# Reading a nanobody interface on ribosomal protein uL22

A methionine lies on a helix of our target, the bacterial large ribosomal subunit protein uL22. Around its flexible, nonpolar side chain are other hydrophobic residues, then charged and polar ones, and a stretch of strand. Our binder, a nanobody, is modelled against this surface.

Target sequence: MAQDLNQDRSALAQGTLIRSSTRKLNLVAEQIRGMHVTRALDVLANSKRRVAKEVRKVLMSAIANAENNHNLDVDRLSVAEACVGRAFVMKRFHARGRSRSGKIWKEFSKLRLVVTEKEGA

Starting nanobody: EVQLVESGGGLVQAGGSLRLSCAASGFQIKKGPVTWYRQAPGKEREWVAAIVSRRLTLYADSVKGRFTISRDNSKNTVYLQMNSLKPEDTAVYYCNVLKTQGGIPLDDYWGQGTQVTVSS

Every structure and outcome here is a computed prediction, untested by experiment. Numbering runs sequentially along each chain, without an antibody scheme.

At the start, the binder's P33 in CDR1 and V52, L56 and L58 in CDR2 cover the target's L41, M60, I63, A64 and V74. CDR2 also meets target E67, while CDR3 runs past target K57, S61, N65 and Q14. Each step makes its replacements in the baseline, the best design so far. Residues belong to the binder unless identified as the target's.

## The CDR3 and CDR2 contacts

Step 1 is T100R+G102L, in CDR3, and on this prediction it would make binding no different. T100 rests against target S61, whereas the longer arginine only grazes target L12, S61 and N65. Leucine at 102 makes no lasting contact, and two backbone hydrogen bonds disappear, from G102 to target N65 and from G103 to target Q14. The contacts do not explain why these losses cost so little. The baseline stays.

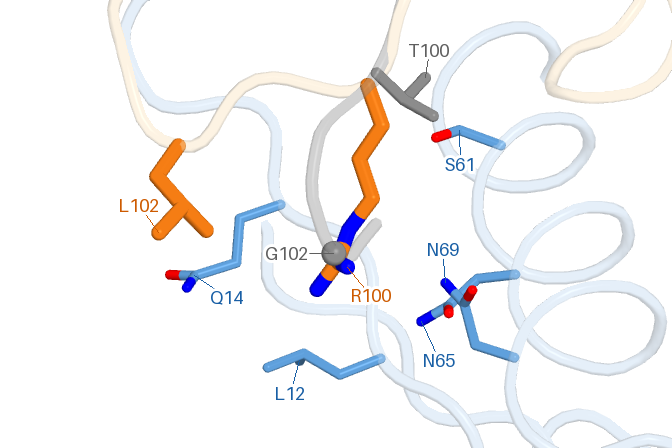
T100R+G102L beside target L12, Q14, S61, N65 and N69, with old side chains gray, new ones orange and target residues blue. These views use one predicted model apiece and draw its polar contacts as dashes; the description keeps to bonds found in a majority of the models.

Step 2 is V52N+R55H, in CDR2. The predicted verdict: a greatly impaired binder. V52 sits against target M60 and I63, and R55 brushes target E67, D73 and D75. The variant cannot be placed reliably, so we have no new contacts to read. A polar amide on a hydrophobic patch is a plausible cause, although the two replacements are not separated. Neither is kept.

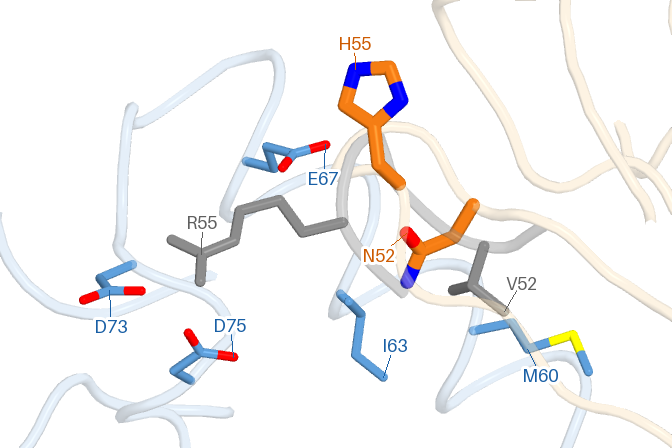
V52N+R55H laid onto the earlier design's pose, with target M60, I63, E67, D73 and D75.

Step 3 assesses L58N+D108S, whose computed binding is on par with the baseline's. Position 58 trades packing against target L41 for a hydrogen bond to target D42. In CDR3, serine gives up the salt bridge from D108 to target K57 and scarcely reaches that lysine. The new bond may offset the losses, or the old contacts may matter little. The baseline stands.

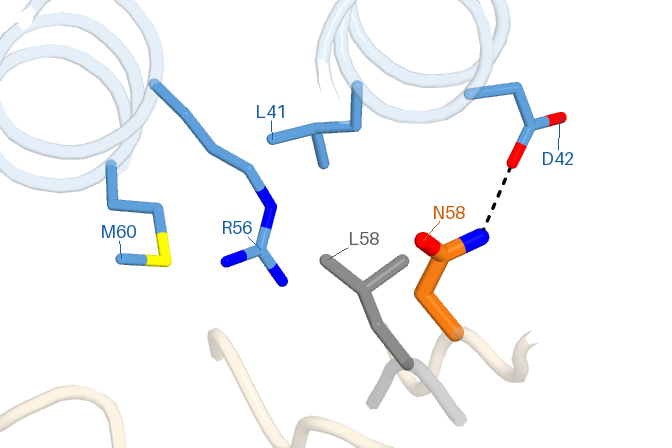
L58N with target L41, D42, R56 and M60.

In step 4, T100V+D108E likely ties with the baseline on predicted binding. Valine has nearly the shape of threonine and packs against target S61 in its place. Glutamate keeps aspartate's charge, along with its packing and salt bridge to target K57. Conserved contacts fit the unchanged outcome, and the pair is not carried forward.

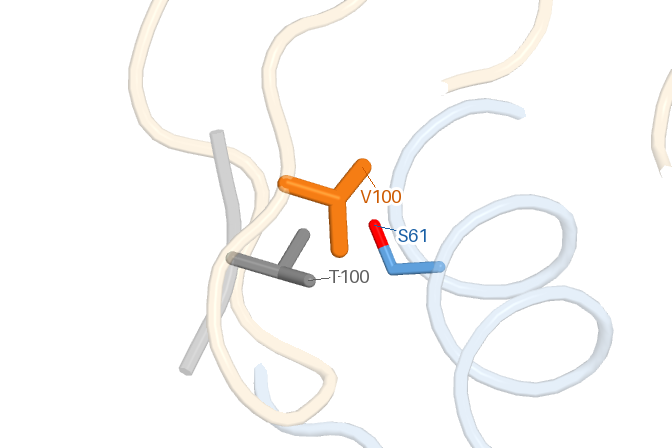
T100V with target S61.

Step 5, I104Q+D108A, probably binds worse, as modelled. I104 lightly touches target Q14 and S61, and glutamine adds only a glancing contact with target A13. Alanine loses hold of target K57, and the backbone bond between G103 and target Q14 also goes. The salt bridge and this bond each vanish in an earlier tie, so losing them together may be what hurts. Both replacements are dropped.

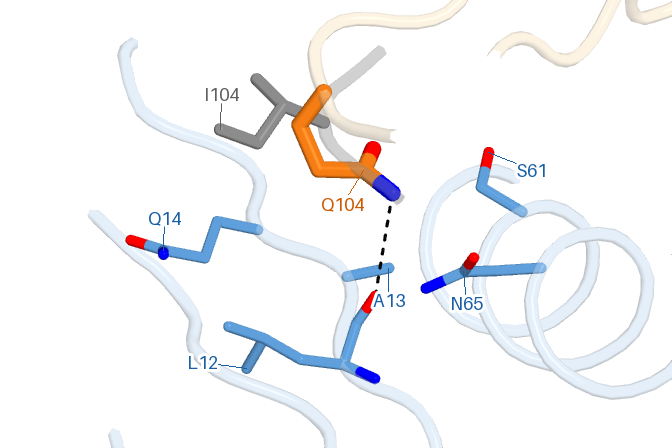
I104Q with target L12, A13, Q14, S61 and N65.

In step 6, S53G+R55K would leave predicted binding about where it is. Glycine removes the side chain that leans on target E67, leaving only a faint contact. Lysine forms a salt bridge with target D75, which arginine merely skims. A loss and a gain may cancel along this acidic edge. The baseline is unchanged.

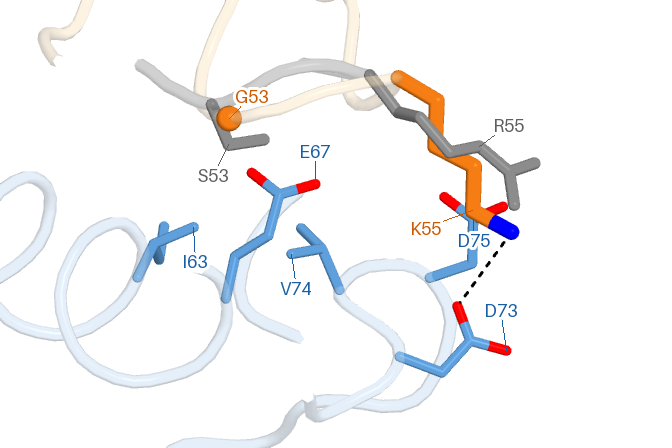
S53G+R55K with target I63, E67, D73, V74 and D75.

## The hydrophobic patch around target M60

Step 7 is G32S+P33R, in CDR1. The computed verdict: a severely impaired binder. G32 just reaches target N68, while P33 lies against target M60 and A64. No dependable bound arrangement emerges for the variant. A long, charged arginine probably suits that nonpolar spot poorly, though the serine may contribute. We keep neither.

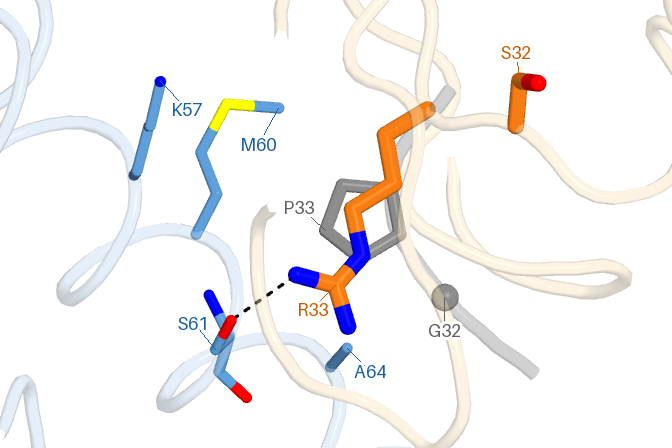
G32S+P33R with target K57, M60, S61 and A64.

Step 8 examines P33I+L58D, and its expected binding matches the baseline's. Isoleucine preserves the packing against target M60 and A64, so the proline ring appears dispensable here. Aspartate exchanges contact with target L41 for a salt bridge to target R56, and S53 gains a hydrogen bond to target E67. The added polar contacts bring no net advantage, and the baseline remains.

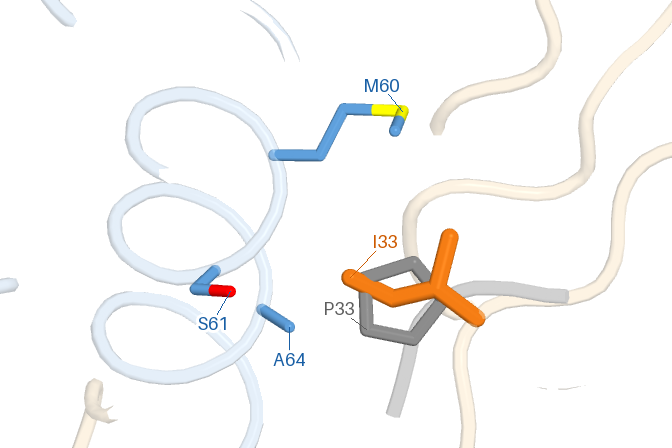
P33I with target M60, S61 and A64.

In step 9, P33M+L58E likely loses heavily to the baseline on predicted binding. The original residues cover target M60, A64 and L41, but the variant's placement is too uncertain to compare. As in step 8, position 33 is nonpolar and 58 is acidic, yet both side chains are now longer. Fit may therefore matter as much as chemical class, at either position. The pair is discarded.

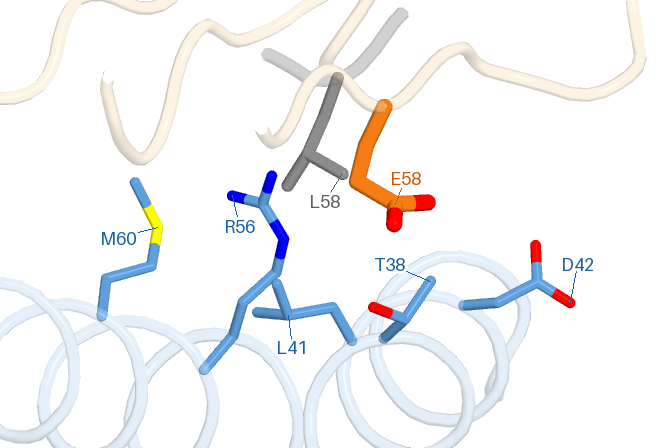
L58E with target T38, L41, D42, R56 and M60.

Step 10, P33L+I104F, probably binds worse, by this prediction. Leucine still meets target M60 and A64, phenylalanine turns a light touch on target Q14 into packing, and V52 gains contact with target L41. These contacts do not account for the decline. Leucine branches farther from the backbone than isoleucine and may fit less comfortably, but the phenylalanine could equally be responsible. Neither is retained.

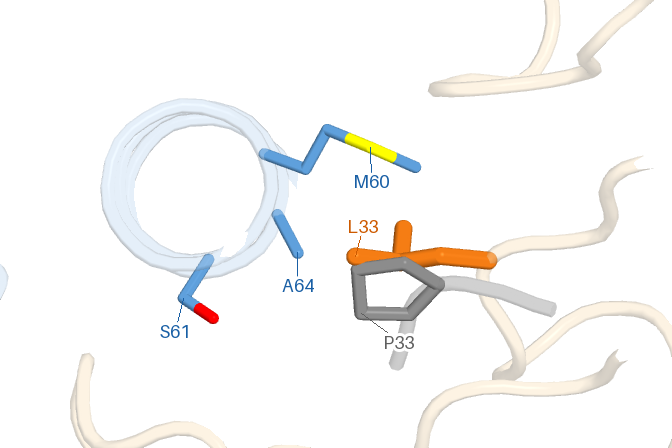
P33L with target M60, S61 and A64.

In step 11, V52L+L98N is predicted to make binding weaker. Leucine keeps valine's contacts with target M60 and I63. In CDR3, asparagine abandons the packing of L98 against target K57 and only brushes target S61. S53 gains a hydrogen bond to target E67, but the R54 backbone loses its own, and T100 no longer packs against target S61. Lysine has a long hydrocarbon stem, so uncovering it may be part of the cost. The baseline holds.

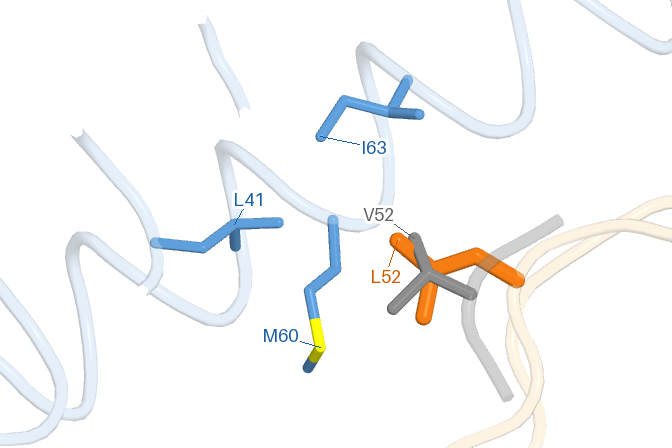
V52L with target L41, M60 and I63.

Step 12 is L56K+L98F. The modelled verdict: an equivalent binder. Lysine swaps the nonpolar contacts of L56 with target I63 and V74 for a salt bridge to target D75. Phenylalanine maintains packing against target K57, joined by P105. Meanwhile V52 shifts from target I63 to target L41, and P33 loses target A64. Contacts seem to be redistributed without benefit, so nothing is carried forward.

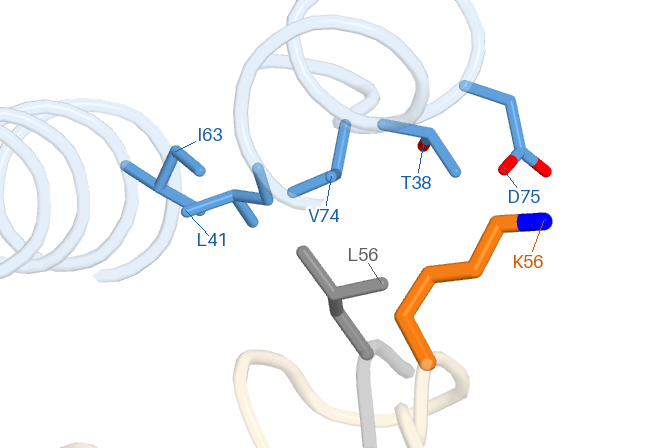
L56K with target T38, L41, I63, V74 and D75.

## CDR2 at target E67

Step 13 assesses S53T+R55H, whose predicted binding is stronger than the baseline's. Serine simply rests against target E67. Threonine, with its extra methyl group, packs against target I63 as well and hydrogen-bonds to the glutamate. Histidine also packs against and hydrogen-bonds to target E67, where arginine makes only passing contact. Closer engagement of this glutamate plausibly explains the gain, though neither replacement can take sole credit. R55H also appears in step 2, which points suspicion there toward V52N. This variant becomes the baseline.

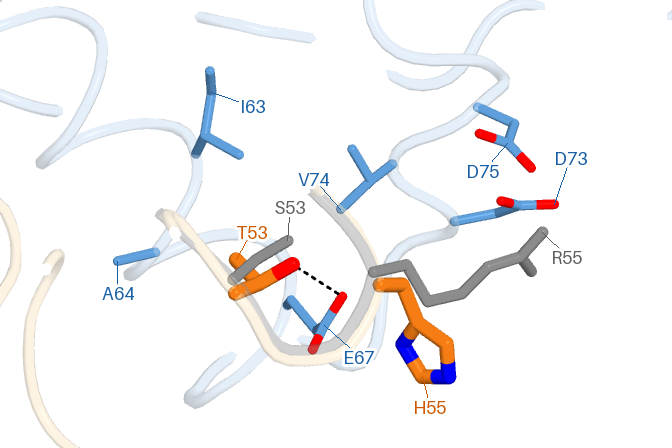
S53T+R55H with target I63, A64, E67, D73, V74 and D75.

In step 14, T53K+L98Q likely loses to the new baseline by a wide margin in computed binding. Lysine forms a salt bridge with target E67, but threonine's contact with target I63 goes, as does the H55 hydrogen bond to the glutamate. Glutamine hardly reaches target K57. P33 also loses target A64, and L56 moves from target V74 to target L41. An opposite charge apparently cannot make up for this much disruption. Both replacements are dropped.

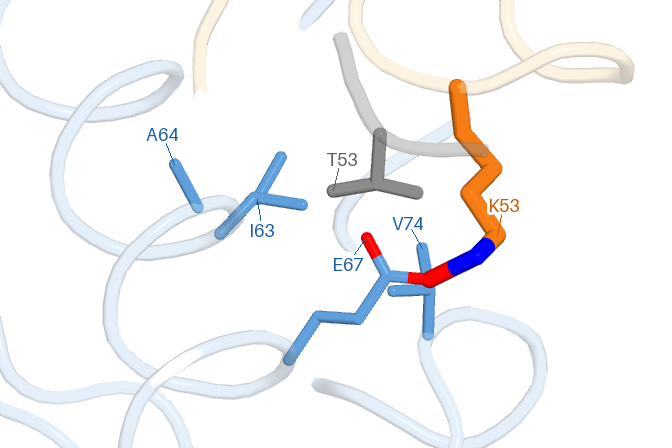
T53K with target I63, A64, E67 and V74.

Step 15, T53F+L98Y, probably binds far worse, as computed, and yields no trustworthy pose. Phenylalanine lacks the hydroxyl that threonine offers target E67, and its ring may crowd the helix near target I63. Tyrosine replaces the leucine against target K57. Since position 98 accepts a ring in step 12, position 53 is the likelier culprit, although tyrosine's hydroxyl could also matter. The baseline stays.

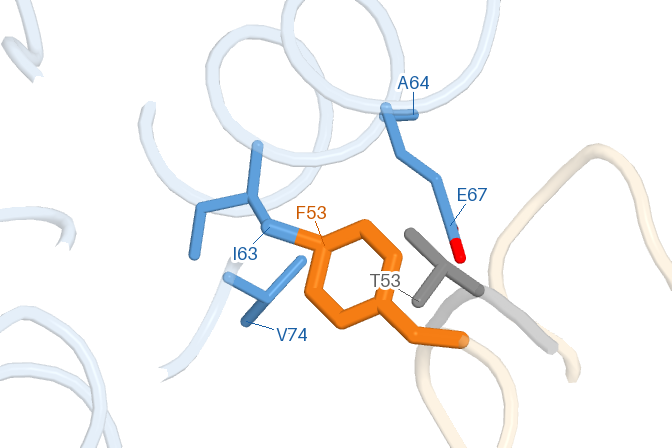
T53F with target I63, A64, E67 and V74.

## CDR3 along the strand, CDR1 along the helix

In step 16, P105I+D108E would make binding stronger, on this prediction. P105 only skims target Q14 and S61. Isoleucine packs against target V58 and S61 and forms a backbone-to-backbone hydrogen bond with target Q14. Proline has no backbone NH, so replacing it can supply a donor as well as a new side chain. Glutamate keeps the salt bridge to target K57 and adds packing there. Elsewhere, P33 gains contact with target S61 as T100 loses it, and I104 settles against target Q14. D108E is part of a tie in step 4, which suggests, without proving, that P105I drives the gain. Both join the baseline.

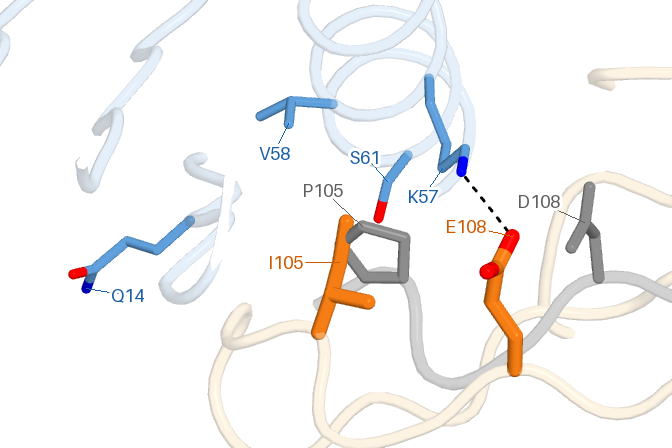
P105I+D108E with target Q14, K57, V58 and S61.

Step 17 is P33Y+H55D. The predicted verdict: a strongly impaired binder. Proline contacts target M60, S61 and A64, while tyrosine keeps only the methionine. H55 touches target E67 only lightly in this baseline, and aspartate finds no stable partner. The nanobody shifts, bringing V52 against target A64 and framework Y37 into a hydrogen bond with target R56. T53 loses its packing against target I63 and its bond to target E67, and K30 loses its backbone bond to target N68. Bulk at 33 and charge repulsion at 55 are both plausible causes. Neither replacement is kept.

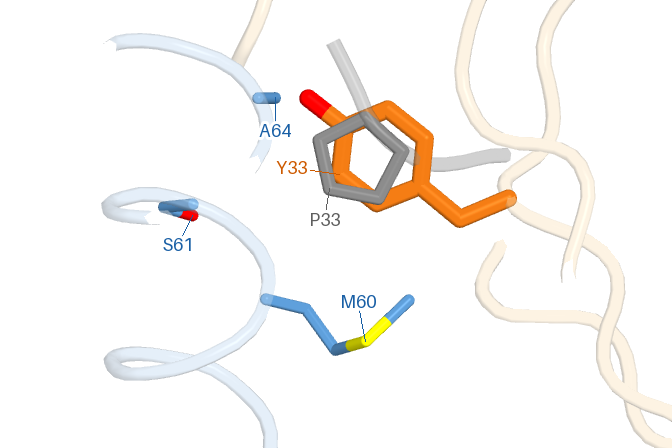
P33Y with target M60, S61 and A64.

Step 18 examines K31G+G32N, and its expected binding is stronger than the baseline's. Position 31 bonds to target N68 through its backbone, so glycine preserves the interaction. Asparagine has no persistent contact, where G32 grazes target A64 and N68. Framework W47 gains packing against target A45, and the R54 backbone bonds to target E67. In exchange, K30 loses its bond to target N68, and P33 and I104 lose their packing against target S61 and Q14, respectively. Moving the glycine may ease the loop's conformation, but the contacts give no clear explanation. Both replacements are carried forward.

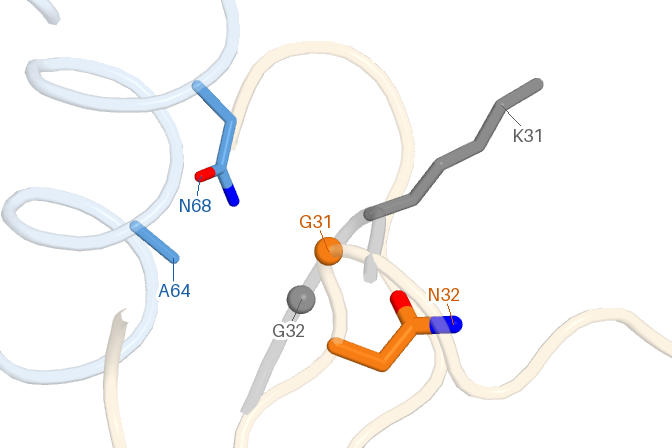
K31G+G32N with target A64 and N68.

## The whole interface

The best design carries K31G+G32N+S53T+R55H+P105I+D108E. It is predicted to bind far better than the starting nanobody, and its interface is modelled with confidence.

Final nanobody: EVQLVESGGGLVQAGGSLRLSCAASGFQIKGNPVTWYRQAPGKEREWVAAIVTRHLTLYADSVKGRFTISRDNSKNTVYLQMNSLKPEDTAVYYCNVLKTQGGIILDEYWGQGTQVTVSS

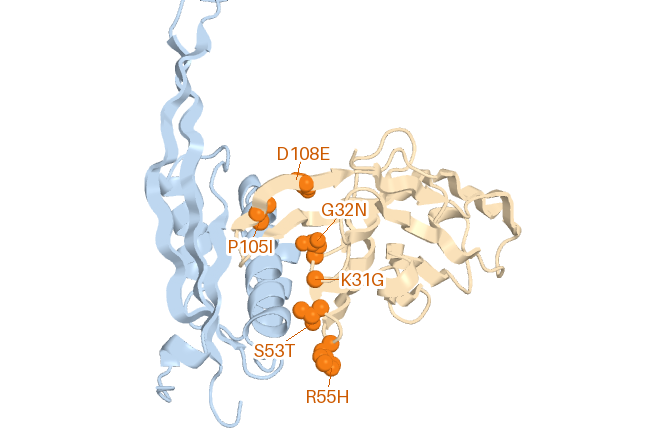
The final complex, with the target pale blue, the binder pale orange and side chains that differ from the start as orange spheres.

What does this target want? Because replacements come in pairs, preferences at single positions remain inferences. The predictions favor compact nonpolar side chains over target M60, I63 and A64: proline, or perhaps isoleucine, at 33 and valine at 52. At target E67, they favor threonine at 53 together with histidine at 55, combining packing with hydrogen bonds.

In CDR3, they favor isoleucine at 105, whose backbone joins that of G103 in bonding to target Q14, and leucine or phenylalanine at 98 against target K57, with glutamate at 108 meeting the lysine's charge. In CDR1, they favor glycine at 31, bonded through its backbone to target N68, followed by asparagine. Positions 56, 58 and 100 appear more permissive.

The predictions argue against long or bulky side chains at 33 and 53, polar amides at 52 and 98, and possibly an acid at 55. They do not favor trading away nonpolar packing merely to gain a salt bridge.